# Changing a minibinder against a Roseomonas DUF6876 protein

The target is a DUF6876 domain-containing protein from Roseomonas.

Target sequence: MEWLGVGLQVAFAERLRQDLAGYRDAEPAGRHHHAGVTLQLTEGVMHLANEAGCFWLLDQVCAAQDDPAVRRLTVQIWTLGVSRDRSAALACGDGRGRVLHDRAIAWTDFPLTAVALRVEAGLVALRSER

Starting binder: MKEMTDEEVERLVRRNAARMLELIAEGQKPPEEVVEFFRSRLEDLYKYYRISERGKEIIARAIREAAEAVRQ

Modelled complex:
């Protein structure tokens, strides 16, 4: 119960954003397997998944590889946007403004208002990782 | 399967507990439902990491304490 008595809230999202901005290299550091699909993860994506508790998001990205519109893209740009009411929209596009796959999420505990992931050559990376 | 150290488990438990308190304070969901998200996020670690018996006890205790706290 001691941990539940600690009021540590406001700085978390800002610290996580700072952490993510510091990841620069898109080198594989881990793997994620779901729905018969295996994707490589960068160190930055591993950090995001652990800190934000968002392995469910990676599951969604893996599951979406069944969609031919997604699978045929050389580069997939995934965006998650979270509204004030905690509803969210997950979308995959080609990076040129087209939305080719989307999902509405009724409620999420995701701690940031937005995040973007790039999937290229089976590697999931943060926007900052080139 | 990658190992998560007990120290990292403790850190993530603290992080997730702080997040849970923030979500409860926002008031959009009953505290009991927020605790279920907390449980789910911690239990996801079992799917992706090898965790020691001590690490598992740290997680289980945190979940039990959170569940008990919201029933008062």
């Amino acid at each position: 119960m001691e941990w539940l008595g600690v009021g540590l809230q406001v700085a978390f999202a800002e610290r996580l954003r700072q952490d993510l901005a510091g990841y620069r290299d898109a080198e594989p550091a881990g793997r994620h397997h779901h729905a018969g699909v295996t994707l490589q993860l960068t160190e930055g994506v591993m950090h995001l998944a652990n800190e934000a508790g968002c392995f469910w998001l990676l599951d969604q990205v893996c599951a979406a590889q069944d969609d031919p519109a997604v699978r045929r893209l050389t580069v997939q740009i995934w965006t998650l946007g979270v509204s004030r009411d905690r509803s969210a929209a997950l979308a995959c596009g080609d990076g040129r403004g087209r939305v080719l796959h989307d999902r509405a999420i009724a409620w999420t505990d995701f701690p940031l208002t937005a995040v973007a992931l790039r999937v290229e050559a089976g590697l999931v990376a943060l926007r900052s990782e080139r | 399967m990658k190992e998560m150290t007990d120290e990292e488990v403790e850190r993530l438990v603290r992080r997730n507990a702080a997040r849970m308190l923030e979500l409860i304070a926002e008031g959009q969901k009953p505290p009991e439902e927020v605790v279920e998200f907390f449980r789910s996020r911690l239990e996801d670690l079992y799917k992706y990491y090898r965790i020691s018996e001590r690490g598992k006890e740290i997680i289980a205790r945190a979940i039990r304490e959170a569940a008990e706290a919201v029933r008062q």

All structures and binding outcomes here are computed predictions, not laboratory measurements.

## Arginine 14 to tryptophan, lysine 29 to phenylalanine

In the starting binder, our first parent, Arg14 on helix 1 has no steady target contact, while loop residue Lys29 lies against target Trp107. The mutant scores far below the parent. It cannot be placed reliably on the target, so no contacts explain the drop.

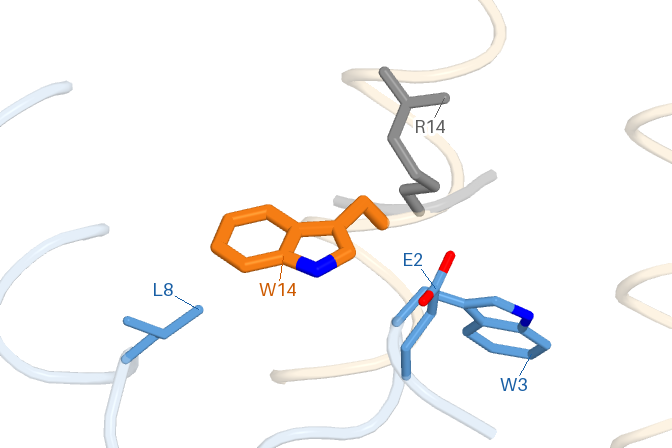
Arginine 14 to tryptophan near target Glu2, Trp3 and Leu8, with the old side chain gray, the new one orange and target residues blue. Dashes in these pictures mark polar contacts in a single prediction; the text counts only contacts that most of the models share.

## Alanine 17 to leucine, glutamate 26 to tyrosine

On helix 1, binder Ala17 touches target Trp3, and binder Glu26 forms a salt bridge with target Arg86. This pair scores well below the parent, with no dependable predicted complex. Lost charge pairing or crowding by leucine could be responsible.

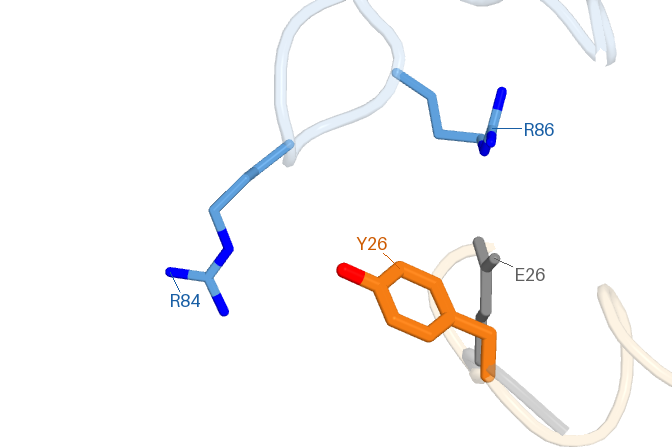
Glutamate 26 to tyrosine, overlaid on the parent's pose, near target Arg84 and Arg86.

## Alanine 17 to methionine, alanine 18 to asparagine

Binder Ala17 meets target Trp3, while its neighbor Ala18 has no lasting partner. The result scores below the parent. Neither new side chain holds a contact, although binder Glu22 now reaches target Gly5. Asparagine is a poorer helix former than alanine, which may contribute.

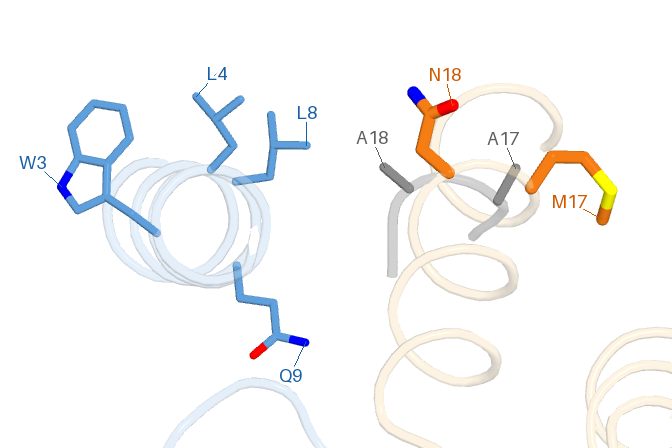
Alanine 17 to methionine and alanine 18 to asparagine near target Trp3, Leu4, Leu8 and Gln9.

## Leucine 12 to glutamine, arginine 14 to lysine

Binder Leu12, on helix 1, rests against target Asn50; binder Arg14 makes no consistent contact. Changing both scores below the parent. Gln12 only grazes Asn50, and binder Arg11 loses its salt bridge to target Glu51, suggesting a looser fit here.

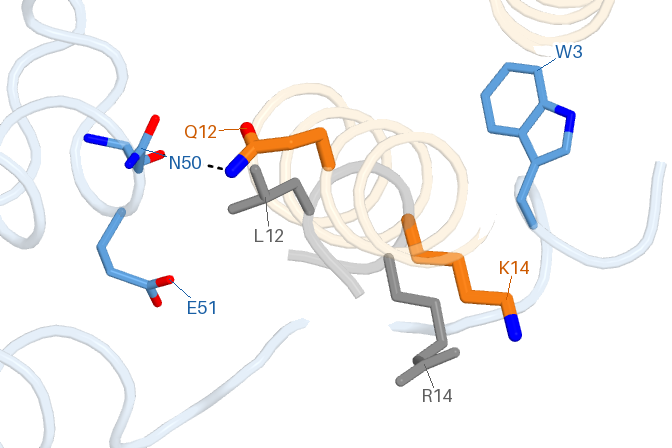
Leucine 12 to glutamine and arginine 14 to lysine near target Trp3, Asn50 and Glu51.

## Arginine 14 to phenylalanine, aspartate 44 to serine, tyrosine 48 to methionine

Binder Arg14 lacks a stable partner. On helix 2, Asp44 brushes target Phe55, while Tyr48 contacts target His32 and Phe55 and hydrogen bonds to Asp59. The mutant scores far below the parent, and its placement is uncertain. Losing the ring is a plausible cause, but no change is isolated.

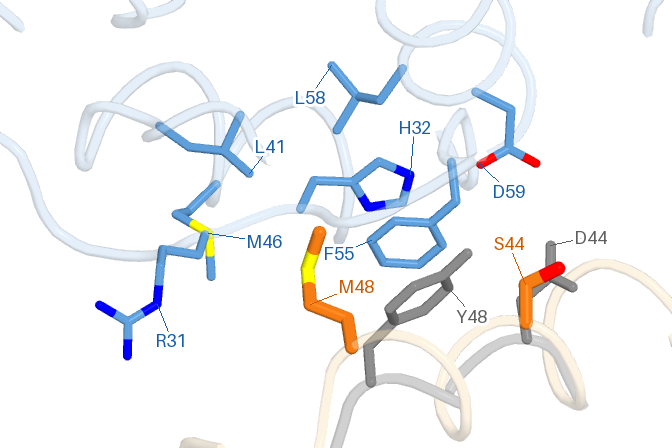
Tyrosine 48 to methionine and aspartate 44 to serine near target His32, Phe55 and Asp59.

## Leucine 12 to valine, lysine 29 to aspartate

Binder Leu12 and Lys29 lean on target Asn50 and Trp107, respectively. Their replacement scores a long way below the parent, and no convincing complex emerges. The shorter side chains may miss their partners, and aspartate also reverses a charge.

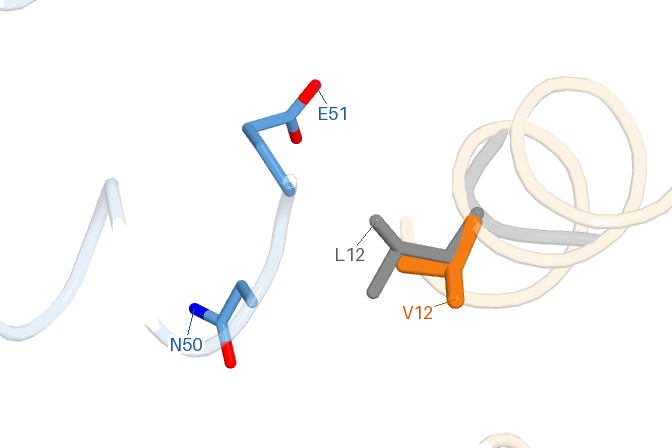
Leucine 12 to valine, overlaid on the parent's pose, beside target Asn50 and Glu51.

## Leucine 21 to asparagine, leucine 45 to tyrosine

Binder Leu21, on helix 1, skims target Trp3 and Leu4; binder Leu45, on helix 2, just reaches target Asn50 and Phe55. This mutant scores above the parent and replaces it.

Asn21 has no steady contact, but Tyr45 packs against Asn50 and Phe55 and hydrogen bonds to the Asn50 backbone. Binder Arg15 gains hydrogen bonds to the target backbone at Asn50 and Glu51, while binder Arg11, Leu12 and Arg41 give up contacts. Tyrosine's reach and hydroxyl offer a likely explanation, though Asn21 may contribute.

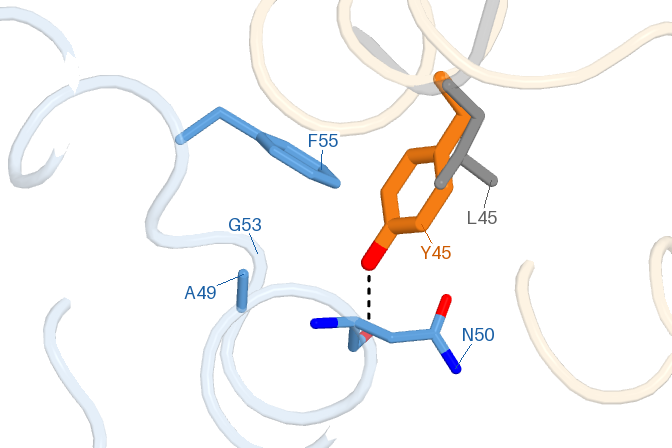
Leucine 45 to tyrosine among target Ala49, Asn50, Gly53 and Phe55.

## Lysine 2 to arginine, glutamate 22 to arginine, arginine 41 to alanine

In the new parent, Lys2 touches target Met46 and Glu22 touches target Gln9. Arg41, on helix 2, lies against target Trp56 and forms a salt bridge with Asp109. The combination scores far below the parent, without a reliable placement. Alanine cannot make that bridge, a possible cause, though either new arginine could also matter.

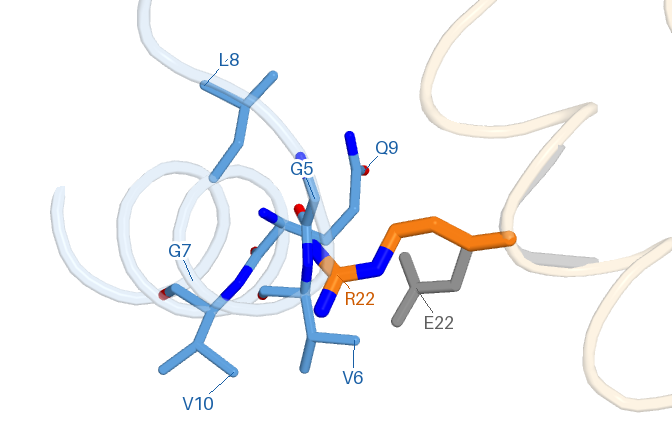
Glutamate 22 to arginine, overlaid on the parent's pose, near target Gly5, Val6 and Gln9.

## Phenylalanine 37 to methionine, tyrosine 45 to phenylalanine

On helix 2, binder Phe37 meets target Trp107, and binder Tyr45 bonds to the backbone of target Asn50. The mutant scores far below the parent.

Met37 contacts target Trp107 and Asp109, and Phe45 still packs against target Asn50 and Phe55. However, the hydroxyl's hydrogen bond disappears, as do those from binder Arg15 to the target backbone. Since packing largely survives, these polar contacts probably matter, although methionine may share the blame.

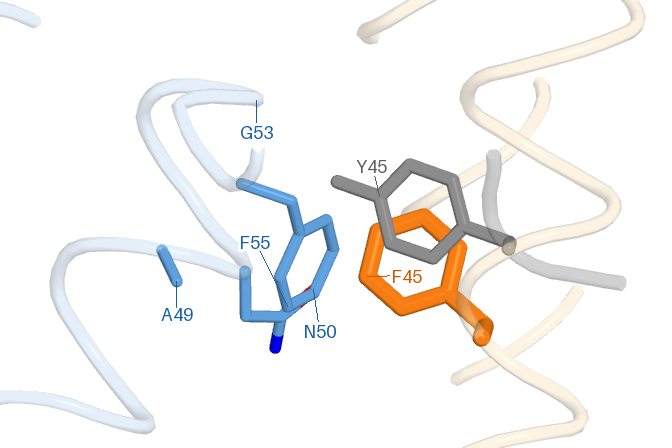
Tyrosine 45 to phenylalanine beside target Asn50 and Phe55.

## Arginine 19 to tryptophan, glutamate 22 to leucine

Both helix 1 residues touch target Gln9, and Arg19 also reaches target Pro111. Scoring above the parent, this mutant takes its place.

Trp19 spans target Gln9, Arg86, Asp109 and Pro111 and hydrogen bonds to the Asp109 backbone. Leu22 covers target Gly5, Val6 and Gln9. Broader packing, with less positive charge near Arg86, seems to outweigh the loss of binder Glu26's salt bridge. Neither change can be credited alone.

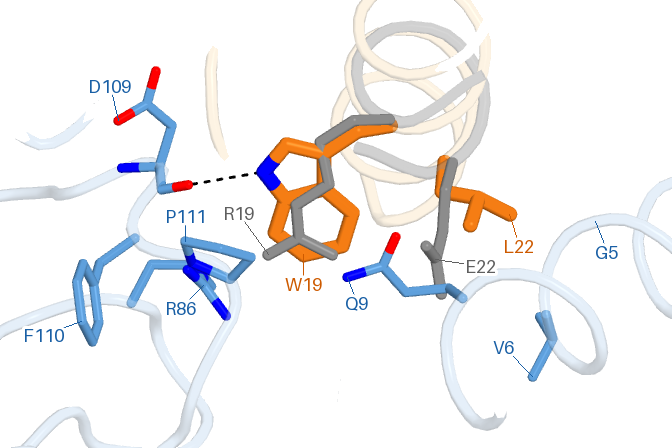
Arginine 19 to tryptophan and glutamate 22 to leucine near target Val6, Gln9, Arg86, Asp109 and Pro111.

## Arginine 15 to lysine, alanine 25 to tyrosine

Binder Arg15 lies on target Phe12 and bonds to the Glu51 backbone; binder Ala25 grazes target Glu2. Together the changes score below the parent. Lys15 keeps both interactions and adds a salt bridge to Glu51, and Tyr25 packs against Glu2, while binder Val34 leaves target Trp107. These contacts do not readily explain the decline.

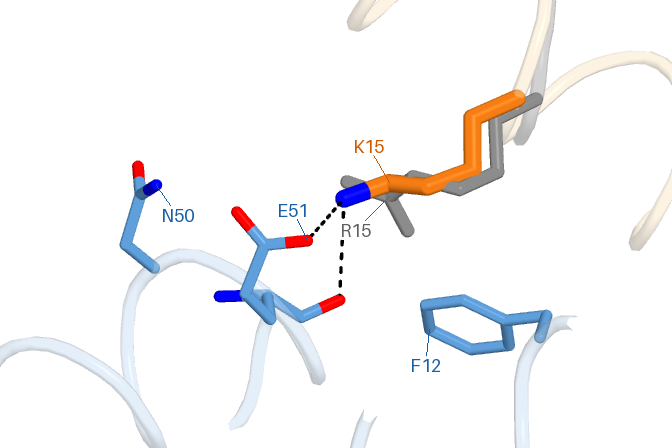
Arginine 15 to lysine near target Phe12, Asn50 and Glu51.

## Glutamate 8 to lysine, glutamine 28 to leucine, tyrosine 49 to asparagine

Binder Glu8, on helix 1, has no regular partner. In the binder's loops, Gln28 touches target Asp85 and bonds to the Arg84 backbone, while Tyr49 hydrogen bonds to target Asn50. The mutant scores above the parent, and all three changes carry forward.

Lys8 forms a salt bridge with target Glu51, Leu28 retains only the Asp85 contact, and Asn49 preserves the hydrogen bond. Binder Lys2 and Arg11 also gain bridges to target Glu43 and Glu51, respectively. Better charge matching may underlie the gain, though the changes are not separated.

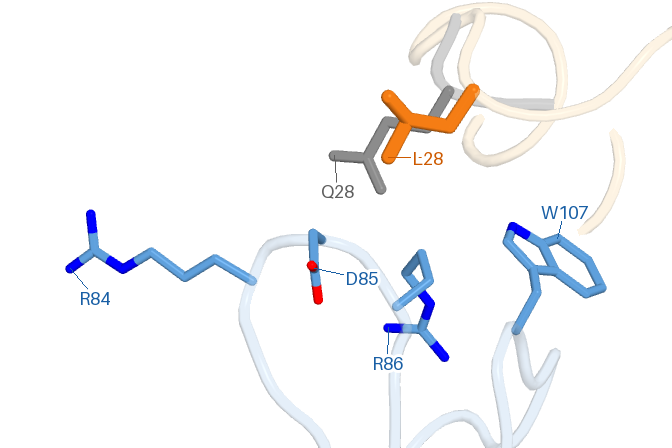
Glutamine 28 to leucine near target Arg84, Asp85, Arg86 and Trp107.

## Lysine 29 to isoleucine, phenylalanine 37 to histidine

Both binder residues contact target Trp107, and Phe37 now also meets target Asp109. This pair scores below the parent. The replacements still touch Trp107, but the binder shifts, His37 misses Asp109, and binder Val34 loses Trp107. A branched chain and a smaller, more polar ring may fit this patch less well.

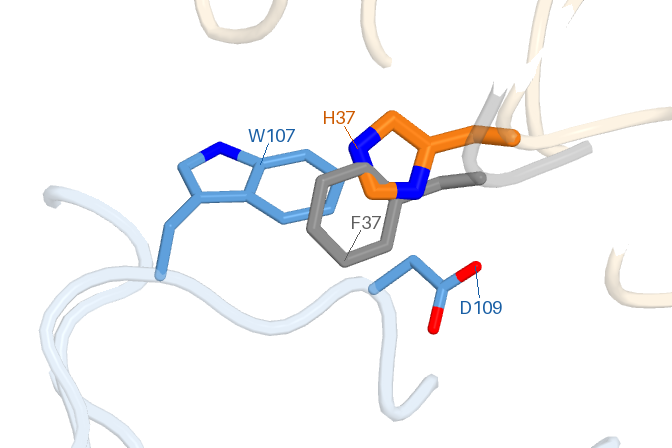
Phenylalanine 37 to histidine beside target Trp107 and Asp109.

## Lysine 29 to leucine, tyrosine 45 to alanine, tyrosine 48 to valine

In the parent, Lys29 touches target Trp107, Tyr45 bonds to target Asn50, and Tyr48 sits against target His32 and Phe55. The mutant scores far below it and has no trustworthy bound arrangement. Removing both rings probably strips much of helix 2's contact surface, though Leu29 could also hurt.

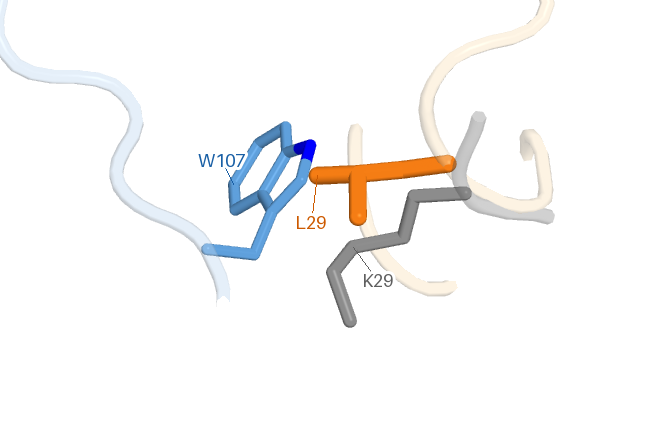
Lysine 29 to leucine, overlaid on the parent's pose, beside target Trp107.

## Tryptophan 19 to arginine, leucine 22 to glutamate, phenylalanine 37 to methionine

Binder Trp19 packs against target Gln9, Arg86 and Pro111, binder Leu22 against target Gly5, Val6 and Gln9, and binder Phe37 against target Trp107 and Asp109. The result scores below the parent.

Met37 keeps the same partners. Arg19 and Glu22 hydrogen bond to Gln9, and Arg19 pairs with Asp109 but sits near the like-charged Arg86. The new polar contacts apparently fail to repay the lost packing.

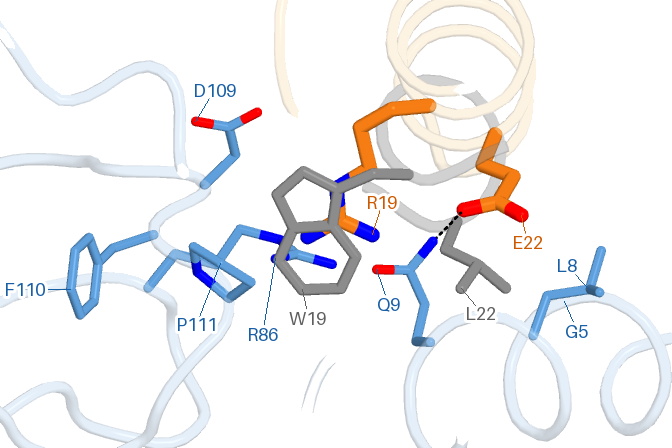
Tryptophan 19 to arginine and leucine 22 to glutamate near target Gln9, Arg86 and Asp109.

## Leucine 28 to isoleucine, tyrosine 48 to phenylalanine

Binder Leu28 touches target Asp85, and binder Tyr48 touches target His32 and Phe55. The mutant scores about level with the parent, which is retained. Both replacements keep those contacts. The parent's Tyr48 no longer bonds to target Asp59, which may be why its hydroxyl seems dispensable.

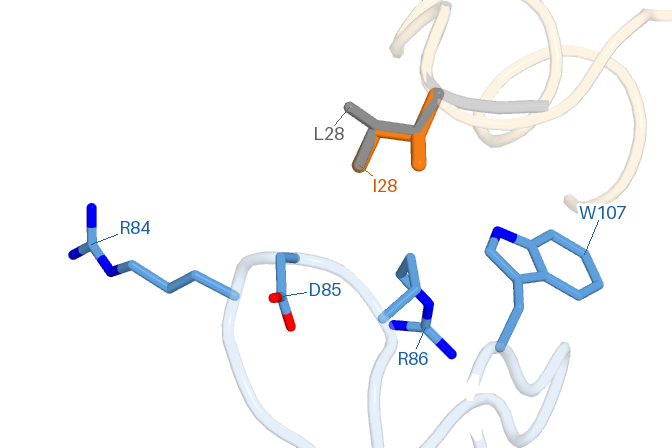
Leucine 28 to isoleucine near target Arg84, Asp85 and Arg86.

## What the predictions favor

The best design scores far above the start and has a confidently predicted interface. It carries the new residues Lys8, Trp19, Asn21, Leu22, Leu28, Tyr45 and Asn49.

Final binder: MKEMTDEKVERLVRRNAAWMNLLIAEGLKPPEEVVEFFRSRLEDYYKYNRISERGKEIIARAIREAAEAVRQ

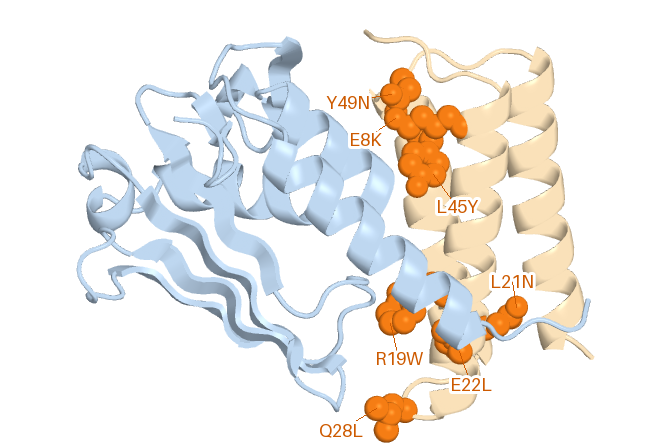
The final complex, with the target pale blue, the binder pale orange and side chains that differ from the start as orange spheres.

Because changes come in groups, individual preferences are inferences. The predictions favor positive side chains at binder positions 2, 8 and 11, facing target Glu43 and Glu51, with arginine at 15 against target Phe12. Further along helix 1, they favor tryptophan at 19 and leucine at 22, packing around target Gln9.

Binder Leu23, Lys29, Val34 and Phe37 supply hydrocarbon surface around target Trp107. On helix 2, the predictions favor Arg41 pairing with target Asp109, tyrosine at 45 bonding to the target Asn50 backbone, and an aromatic ring at 48 against target His32 and Phe55.

They disfavor charged residues at binder positions 19 and 22, loss of the hydroxyl at 45, and small side chains at 41, 45 or 48. Every mutant replacing binder Leu12, Arg14, Ala17, Lys29 or Phe37 also scores below its parent, so these positions call for caution.